The target is an HTH-like domain-containing protein from Sphingomonadales, possibly a single domain of it.

Target sequence: MQISQLAKILSERVANAGKGERVTQIHLFGIEFADEIGSAANQVVEASDIDNSYATEVRKGMRLAQFVQRR

Starting nanobody binder, numbered sequentially along the chain: QVQLQESGGGLVQAGGSLRLSCAASGGTLSKYAMGWFRQAPGKEREFVAASQRKLGTTYYADSVRGRFTISRDNAKNTVYLEMNSLKPEDTAVYYCAAQGVGLGPNAGEDEVDFWGQGTQVTVSS

Structure prediction before any mutation:
Amino acid sequence: MQISQLAKILSERVANAGKGERVTQIHLFGIEFADEIGSAANQVVEASDIDNSYATEVRKGMRLAQFVQRR
Amino acid sequence: QVQLQESGGGLVQAGGSLRLSCAASGGTLSKYAMGWFRQAPGKEREFVAASQRKLGTTYYADSVRGRFTISRDNAKNTVYLEMNSLKPEDTAVYYCAAQGVGLGPNAGEDEVDFWGQGTQVTVSS
């Protein structure tokens, strides 16, 4: 997937997140797209609607991918 | 610290149109998701519309989709709500809202970073 496609998915999930679930959606995004993101977490966040500091939360989600499976 | 001031409210007949403005000072709107909420007497403040800061994606409450349009003018540091085909049910105080991460239909009132003061819209039958 291209960086712009990933950034759009991230942005839409955060905007549509339920109450108190914005960071949860960032972590789930990292889990689901860990392989597609690869080393480009900063670039994905920069292209998105969310603040650059949240690249750290995307990477935390990507690390969780090795411990969990998507349903 | 962003301060938000709404204007453009007033009395209008059903079927009419109004354009609300929300001017920001103390910061730039390009850093925020911007939106509009409304509150009728005795009801909770409800989501109306939002525009995201970078990609510009818009969201609307089902009750206003197709009738209301949110837009931005970053050069004027202002967000607008164009309201057409107004109904008596649209009568409310309309509030401008800003959020640094994202703003959509499921956002709680406590998840908005900055609120405006509100502007009254009254739609007569």

All structures and binding effects here are computed and would need experiments to confirm them.

## Trial 1: Leu55Asn, Asn106Ser

Leu55Asn with Asn106Ser is likely a large setback against the starting design, the first incumbent. The binder's Leu55, in CDR2, rests against target Lys8 and Asp49, and its backbone hydrogen-bonds to Asp49. Its Asn106, in CDR3, hydrogen-bonds to the backbone of target Asn16. The variant yields no reliable pose, so any explanation is an inference: asparagine offers less nonpolar surface than leucine, and serine may fall short of Asn16.

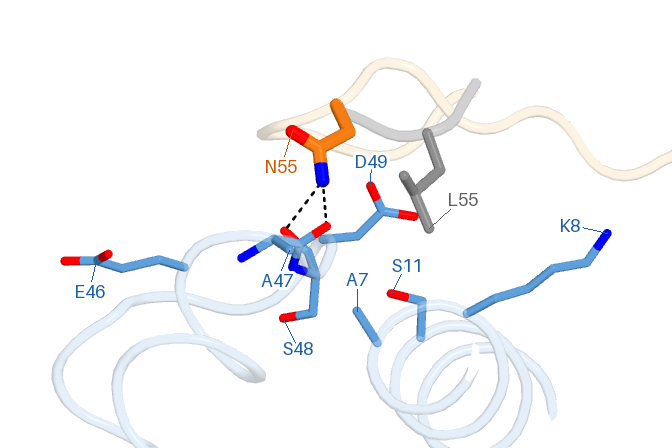
Leu55Asn near target Lys8 and Asp49, with the old side chain gray, the new one orange and target residues blue. In every panel, a dashed line is a polar contact in that particular model; a bond that most other predictions lack is treated as absent in the text.

## Trial 2: Leu55Met, Pro105Leu

Owing to Leu55Met and Pro105Leu, the predicted complex weakens sharply, and its geometry is uncertain. Methionine keeps binder position 55 nonpolar but trades a branched shape for a flexible chain. Pro105 only grazes target Asn16, though its ring may brace CDR3. Either change could be responsible.

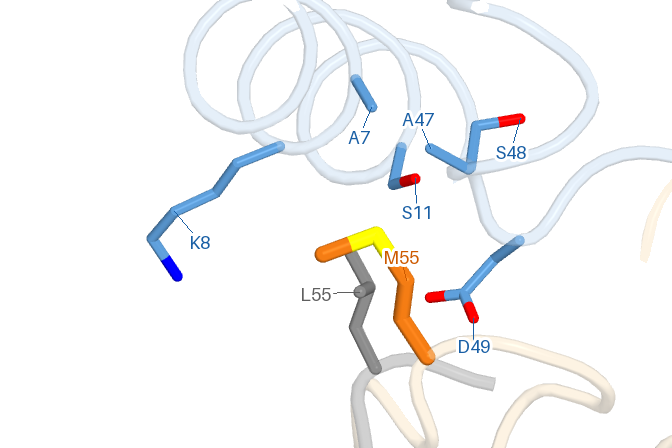
Leu55Met near target Lys8, Ser11 and Asp49.

## Trial 3: Arg53Ser, Glu111Arg

A substitution in each of CDR2 and CDR3, Arg53Ser with Glu111Arg, greatly weakens predicted binding. In the incumbent, Arg53 hydrogen-bonds to the target backbone at Asp49 and Ile50, while Glu111 lies against target Lys19 and bonds to the backbone of Gly20. No dependable pose emerges. Serine lacks arginine's reach, and a positive charge at 111 plausibly clashes with target Lys19 and Arg22.

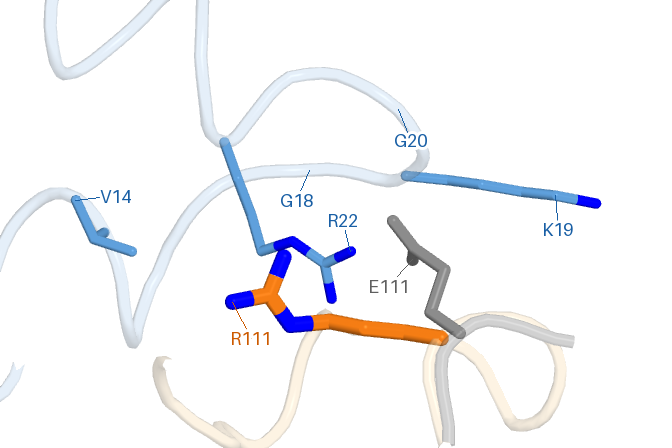
Glu111Arg, laid onto the incumbent's pose, near target Lys19, Gly20 and Arg22.

## Trial 4: Arg53His, Tyr59Phe

If the binder undergoes Arg53His and Tyr59Phe, the complex is expected to form far less readily. The binder's Tyr59, in CDR2, sits against target Ala15 and Asn16 and hydrogen-bonds to the latter. Phenylalanine keeps the ring but lacks the hydroxyl, and histidine is shorter than Arg53. Polar anchors may fail at both sites, although the variant cannot be placed with confidence.

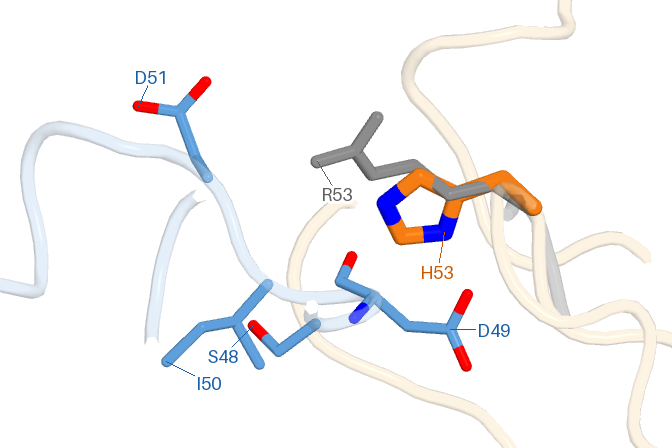
Arg53His near target Asp49, Ile50 and Asp51.

## Trial 5: Leu55Tyr, Gly100Asn

Leu55Tyr with Gly100Asn is likely a major setback, and it gives no trustworthy pose. Tyrosine may fit poorly where leucine meets target Lys8 and Asp49. The binder's Gly100, in CDR3, only brushes Asp49, so its contacts say little about the effect of asparagine.

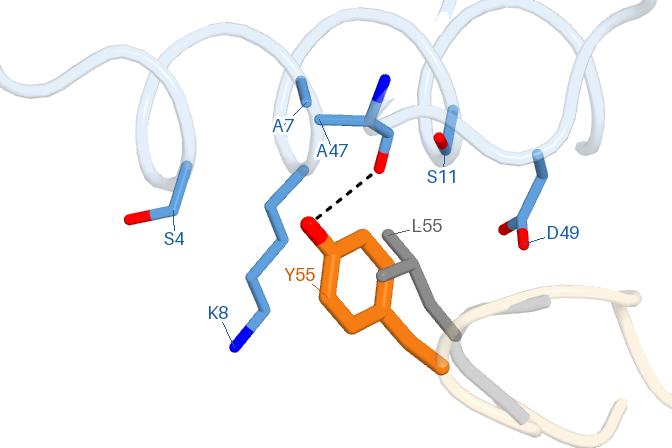
Leu55Tyr near target Ala7, Lys8 and Asp49.

## Trial 6: Tyr59Pro, Asn106Thr

Owing to Tyr59Pro and Asn106Thr, the modelled complex weakens greatly and finds no clear arrangement. Both original residues hydrogen-bond to target Asn16. Proline cannot stand in for tyrosine's hydroxyl and may distort the binder's backbone, while threonine is shorter than asparagine. The hold on Asn16 may therefore suffer from both sides.

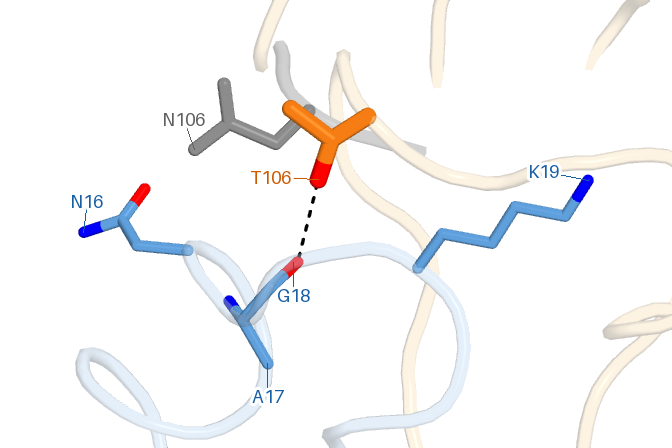
Asn106Thr near target Asn16, Ala17 and Gly18.

## Trial 7: Gln99Asp, Gly100His

A neighboring pair in CDR3, Gln99Asp and Gly100His, strengthens predicted binding, and this variant becomes the incumbent. Where Gln99 hardly reaches target Arg22, Asp99 forms a salt bridge with it. His100 lies against target Asp51, makes a backbone-to-backbone hydrogen bond with it, and also bonds to target Tyr54.

Elsewhere, the binder's Gly102 gains a backbone bond to Arg22, and its Lys54 meets target Ala47. Binder Gly104 loses its backbone bond to target Ala15, and Asp110 its salt bridge to target Lys19. The new contacts apparently outweigh these losses, but neither substitution can take sole credit.

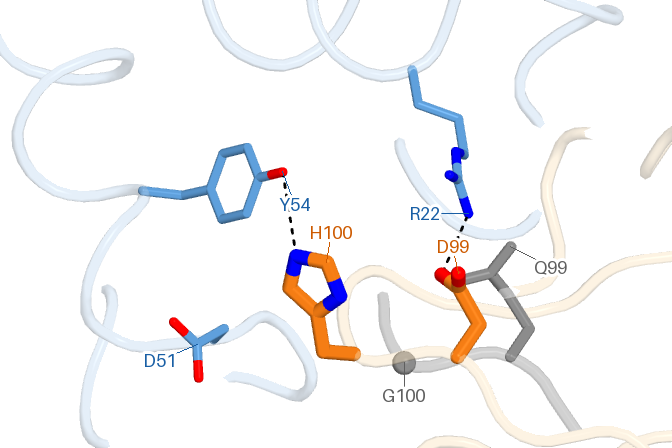
Gln99Asp and Gly100His near target Arg22, Asp51 and Tyr54.

## Trial 8: Arg53Lys, Tyr59His

If the binder undergoes Arg53Lys and Tyr59His, the complex is predicted to form less readily. Lys53 still touches target Asp49 but loses the hydrogen bonds to the backbone of Asp49 and Ile50. His59 only skims target Glu12, Ala15 and Asn16, without tyrosine's hydrogen bond. Positive charge alone seems a poor substitute for arginine's broad hydrogen-bonding tip.

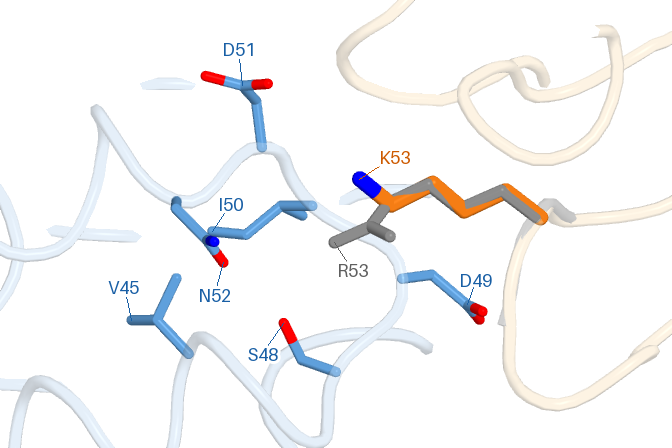
Arg53Lys near target Asp49, Ile50 and Asp51.

## Trial 9: Arg53Gly, Gly56Tyr

Arg53Gly with Gly56Tyr is likely a severe setback. Gly53 gives up arginine's hydrogen bonds, and Tyr56 is as marginal against target Asp49 as the glycine it replaces. The binder's Lys54 finds new bonds to target Ser48, Ile50 and Asn52 but leaves Ala47, while Leu55 parts from target Lys8. This rearrangement seemingly cannot make up for the missing contacts.

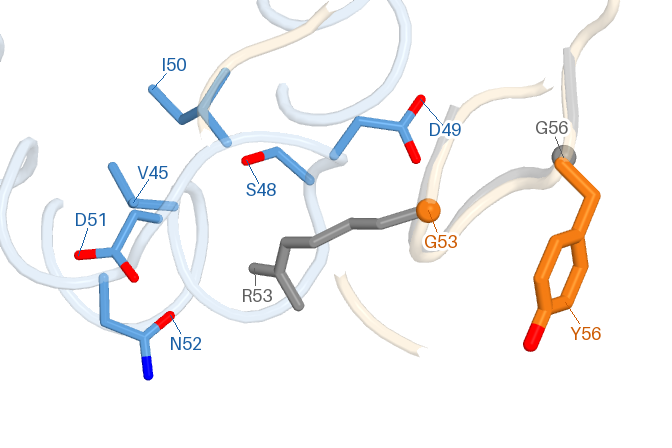
Arg53Gly and Gly56Tyr near target Ser48, Asp49, Ile50 and Asn52.

## Trial 10: Gln52His, Asn106Val

Owing to Gln52His and Asn106Val, the predicted complex becomes much weaker, with no credible pose. In the incumbent, Gln52 of CDR2 leans on target Asp49, and Asn106 touches target Gly18 as well as bonding to Asn16. Valine's side chain cannot hydrogen-bond, and histidine's rigid ring may fit less well than glutamine.

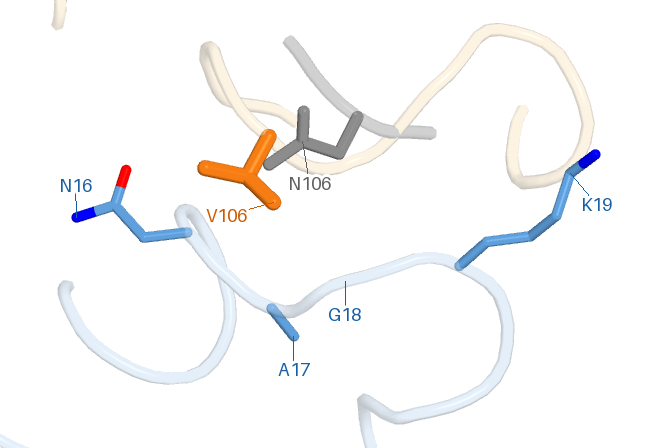
Asn106Val near target Asn16, Ala17 and Gly18.

## Trial 11: Val101Leu, Val112Ile

A conservative pair in CDR3, Val101Leu and Val112Ile, strengthens computed binding and is carried forward. Leu101 keeps valine's contacts with target Arg22 and Tyr54 and also reaches Ile50, suggesting that the longer side chain fills this nonpolar patch better. The binder's Glu111 gains a backbone hydrogen bond to Arg22. Position 112 has no lasting target contact before or after, though it could act indirectly.

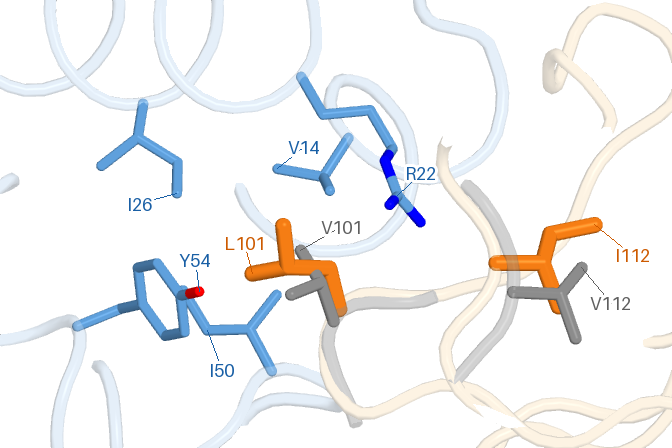
Val101Leu and Val112Ile, with target Arg22, Ile50 and Tyr54.

## Trial 12: Lys54Asn, Leu101Val, Glu111Gln

If the binder undergoes Lys54Asn, Leu101Val and Glu111Gln, the complex is expected to form much less readily. Asn54 bonds to the target backbone at Ala47 and Ser48 instead of Glu46, and Val101 no longer reaches target Ile50. Neutral Gln111 merely rests on target Lys19, losing glutamate's hydrogen bonds to Gly20 and Arg22 and its salt bridge to Arg22. Binder Asp110 regains its bridge to Lys19, but His100 loses its backbone bond to target Asp51. Lost reach and lost charge may both contribute.

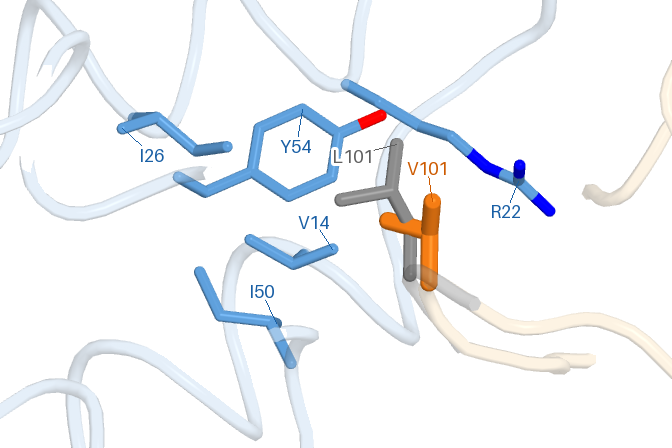
Leu101Val near target Arg22, Ile50 and Tyr54.

## Trial 13: Tyr59Asn, Leu101Phe, Gly104Val

The combination of Tyr59Asn, Leu101Phe and Gly104Val is likely a large setback, and it leaves the pose unresolved. Asparagine lacks the ring that Tyr59 lays against target Ala15 and Asn16. Phenylalanine may crowd the patch that leucine occupies, and valine adds bulk where Gly104 passes close to Ala15.

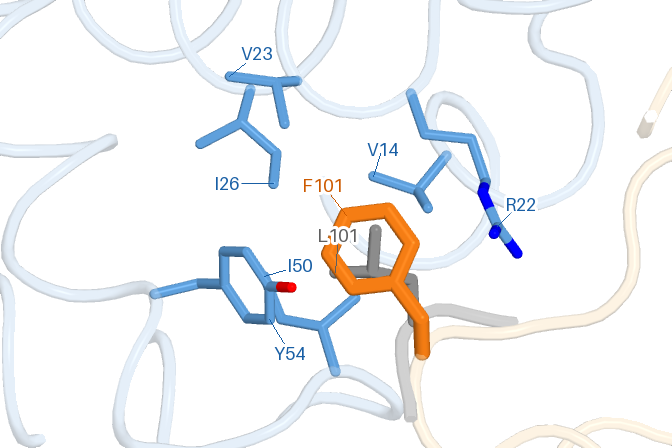
Leu101Phe near target Arg22, Ile26, Ile50 and Tyr54.

## Trial 14: Gly56Tyr, Leu103Gly

Owing to Gly56Tyr and Leu103Gly, the modelled complex weakens. Both positions stay peripheral: 56 brushes target Asp49, and 103 goes from grazing Ala15 to grazing Val14, Ala15 and Arg22. The losses appear elsewhere. Binder Tyr59 lets go of target Asn16 and His100 loses its backbone bond to target Asp51, although Asn106 gains contact with target Gly18. A looser CDR3 or a bulkier CDR2 could be shifting the fit.

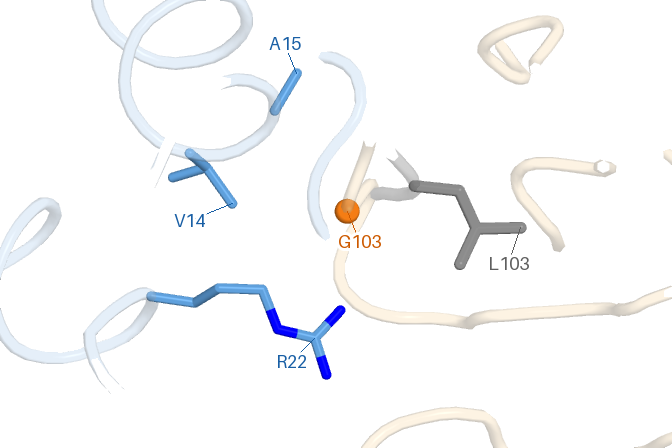
Leu103Gly near target Val14, Ala15 and Arg22.

## Trial 15: Leu55Val, His100Glu, Leu101Tyr

A set spanning CDR2 and CDR3, Leu55Val with His100Glu and Leu101Tyr, sharply weakens predicted binding. With no reliable pose, the causes are speculative. Valine may fall short of target Lys8, glutamate brings negative charge beside target Asp51, and tyrosine may be too large for the patch at target Ile50.

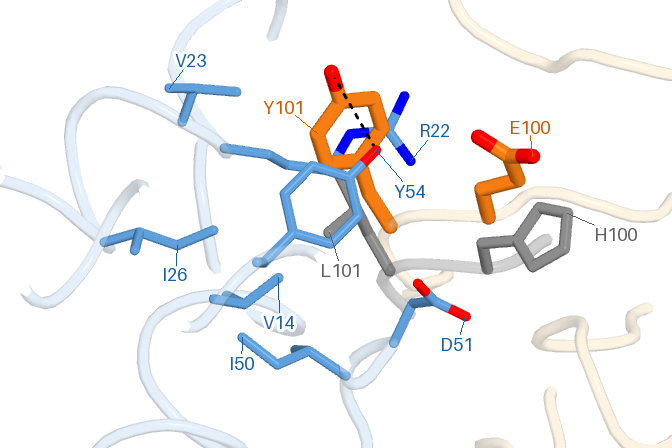
His100Glu and Leu101Tyr near target Arg22, Ile50, Asp51 and Tyr54.

## Trial 16: Thr28Ser, Leu29Ile, His100Lys

If the binder undergoes Thr28Ser, Leu29Ile and His100Lys, the complex is predicted to form more readily, so this variant becomes the incumbent. Positions 28 and 29, in CDR1, make no persistent target contact in either form. Lys100 keeps histidine's backbone bond and side-by-side contact with target Asp51, and binder Asn106 gains contact with target Gly18. Lysine's charge may suit its acidic neighbor, but no salt bridge appears, and the contacts do not fully explain the gain.

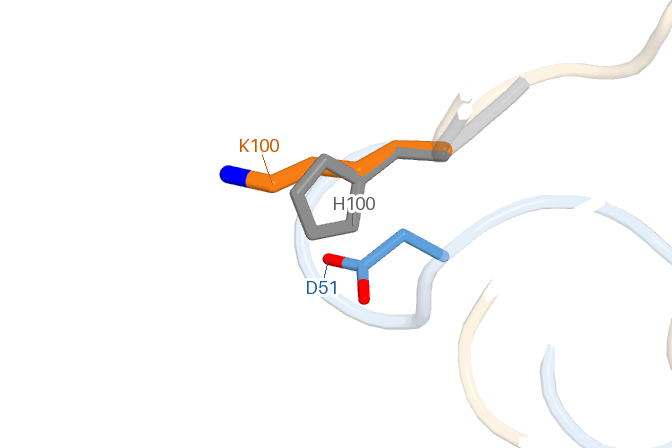
His100Lys beside target Asp51.

## The resulting design

The best design comes from trial 16 and differs from the start by Thr28Ser, Leu29Ile, Gln99Asp, Gly100Lys, Val101Leu and Val112Ile. Its predicted binding is far better than the start's, and its interface is modelled with confidence.

Final sequence: QVQLQESGGGLVQAGGSLRLSCAASGGSISKYAMGWFRQAPGKEREFVAASQRKLGTTYYADSVRGRFTISRDNAKNTVYLEMNSLKPEDTAVYYCAADKLGLGPNAGEDEIDFWGQGTQVTVSS

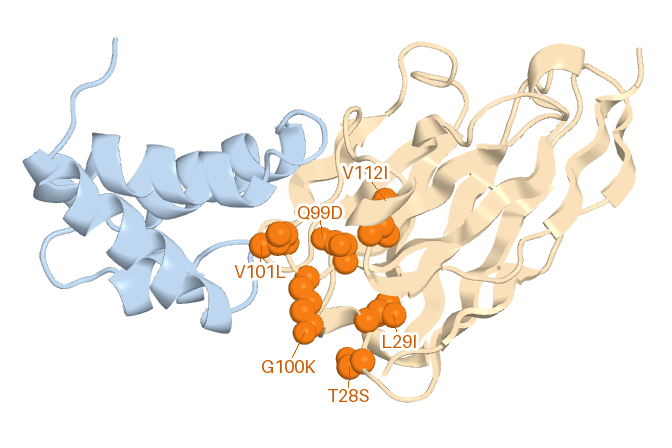
The whole final complex, with the target pale blue, the binder pale orange and side chains that differ from the start as orange spheres.

## What this target wants

Around target Asp49, the predictions favor keeping CDR2 intact: Gln52 for close contact, Arg53 for hydrogen bonds to the target backbone, Lys54 for a salt bridge to target Glu46, and Leu55 for nonpolar contact with target Lys8. At target Asn16, they favor the ring and hydroxyl of Tyr59 and the amide of Asn106.

In CDR3, they favor acidic side chains at 99 and 111 to pair with target Arg22, lysine at 100 beside target Asp51, and a medium aliphatic side chain, leucine, at 101 against target Arg22, Ile50 and Tyr54. Glycines at 102 and 104 supply backbone bonds to target Arg22 and Ala15.

The predictions disfavor replacing the binder's Arg53, Leu55, Tyr59 or Asn106, even with similar residues. They also count against aromatic rings at 56 or 101, an acid at 100 and loss of the negative charge at 111. Every substitution is tried alongside others, so these preferences are inferences from combined changes.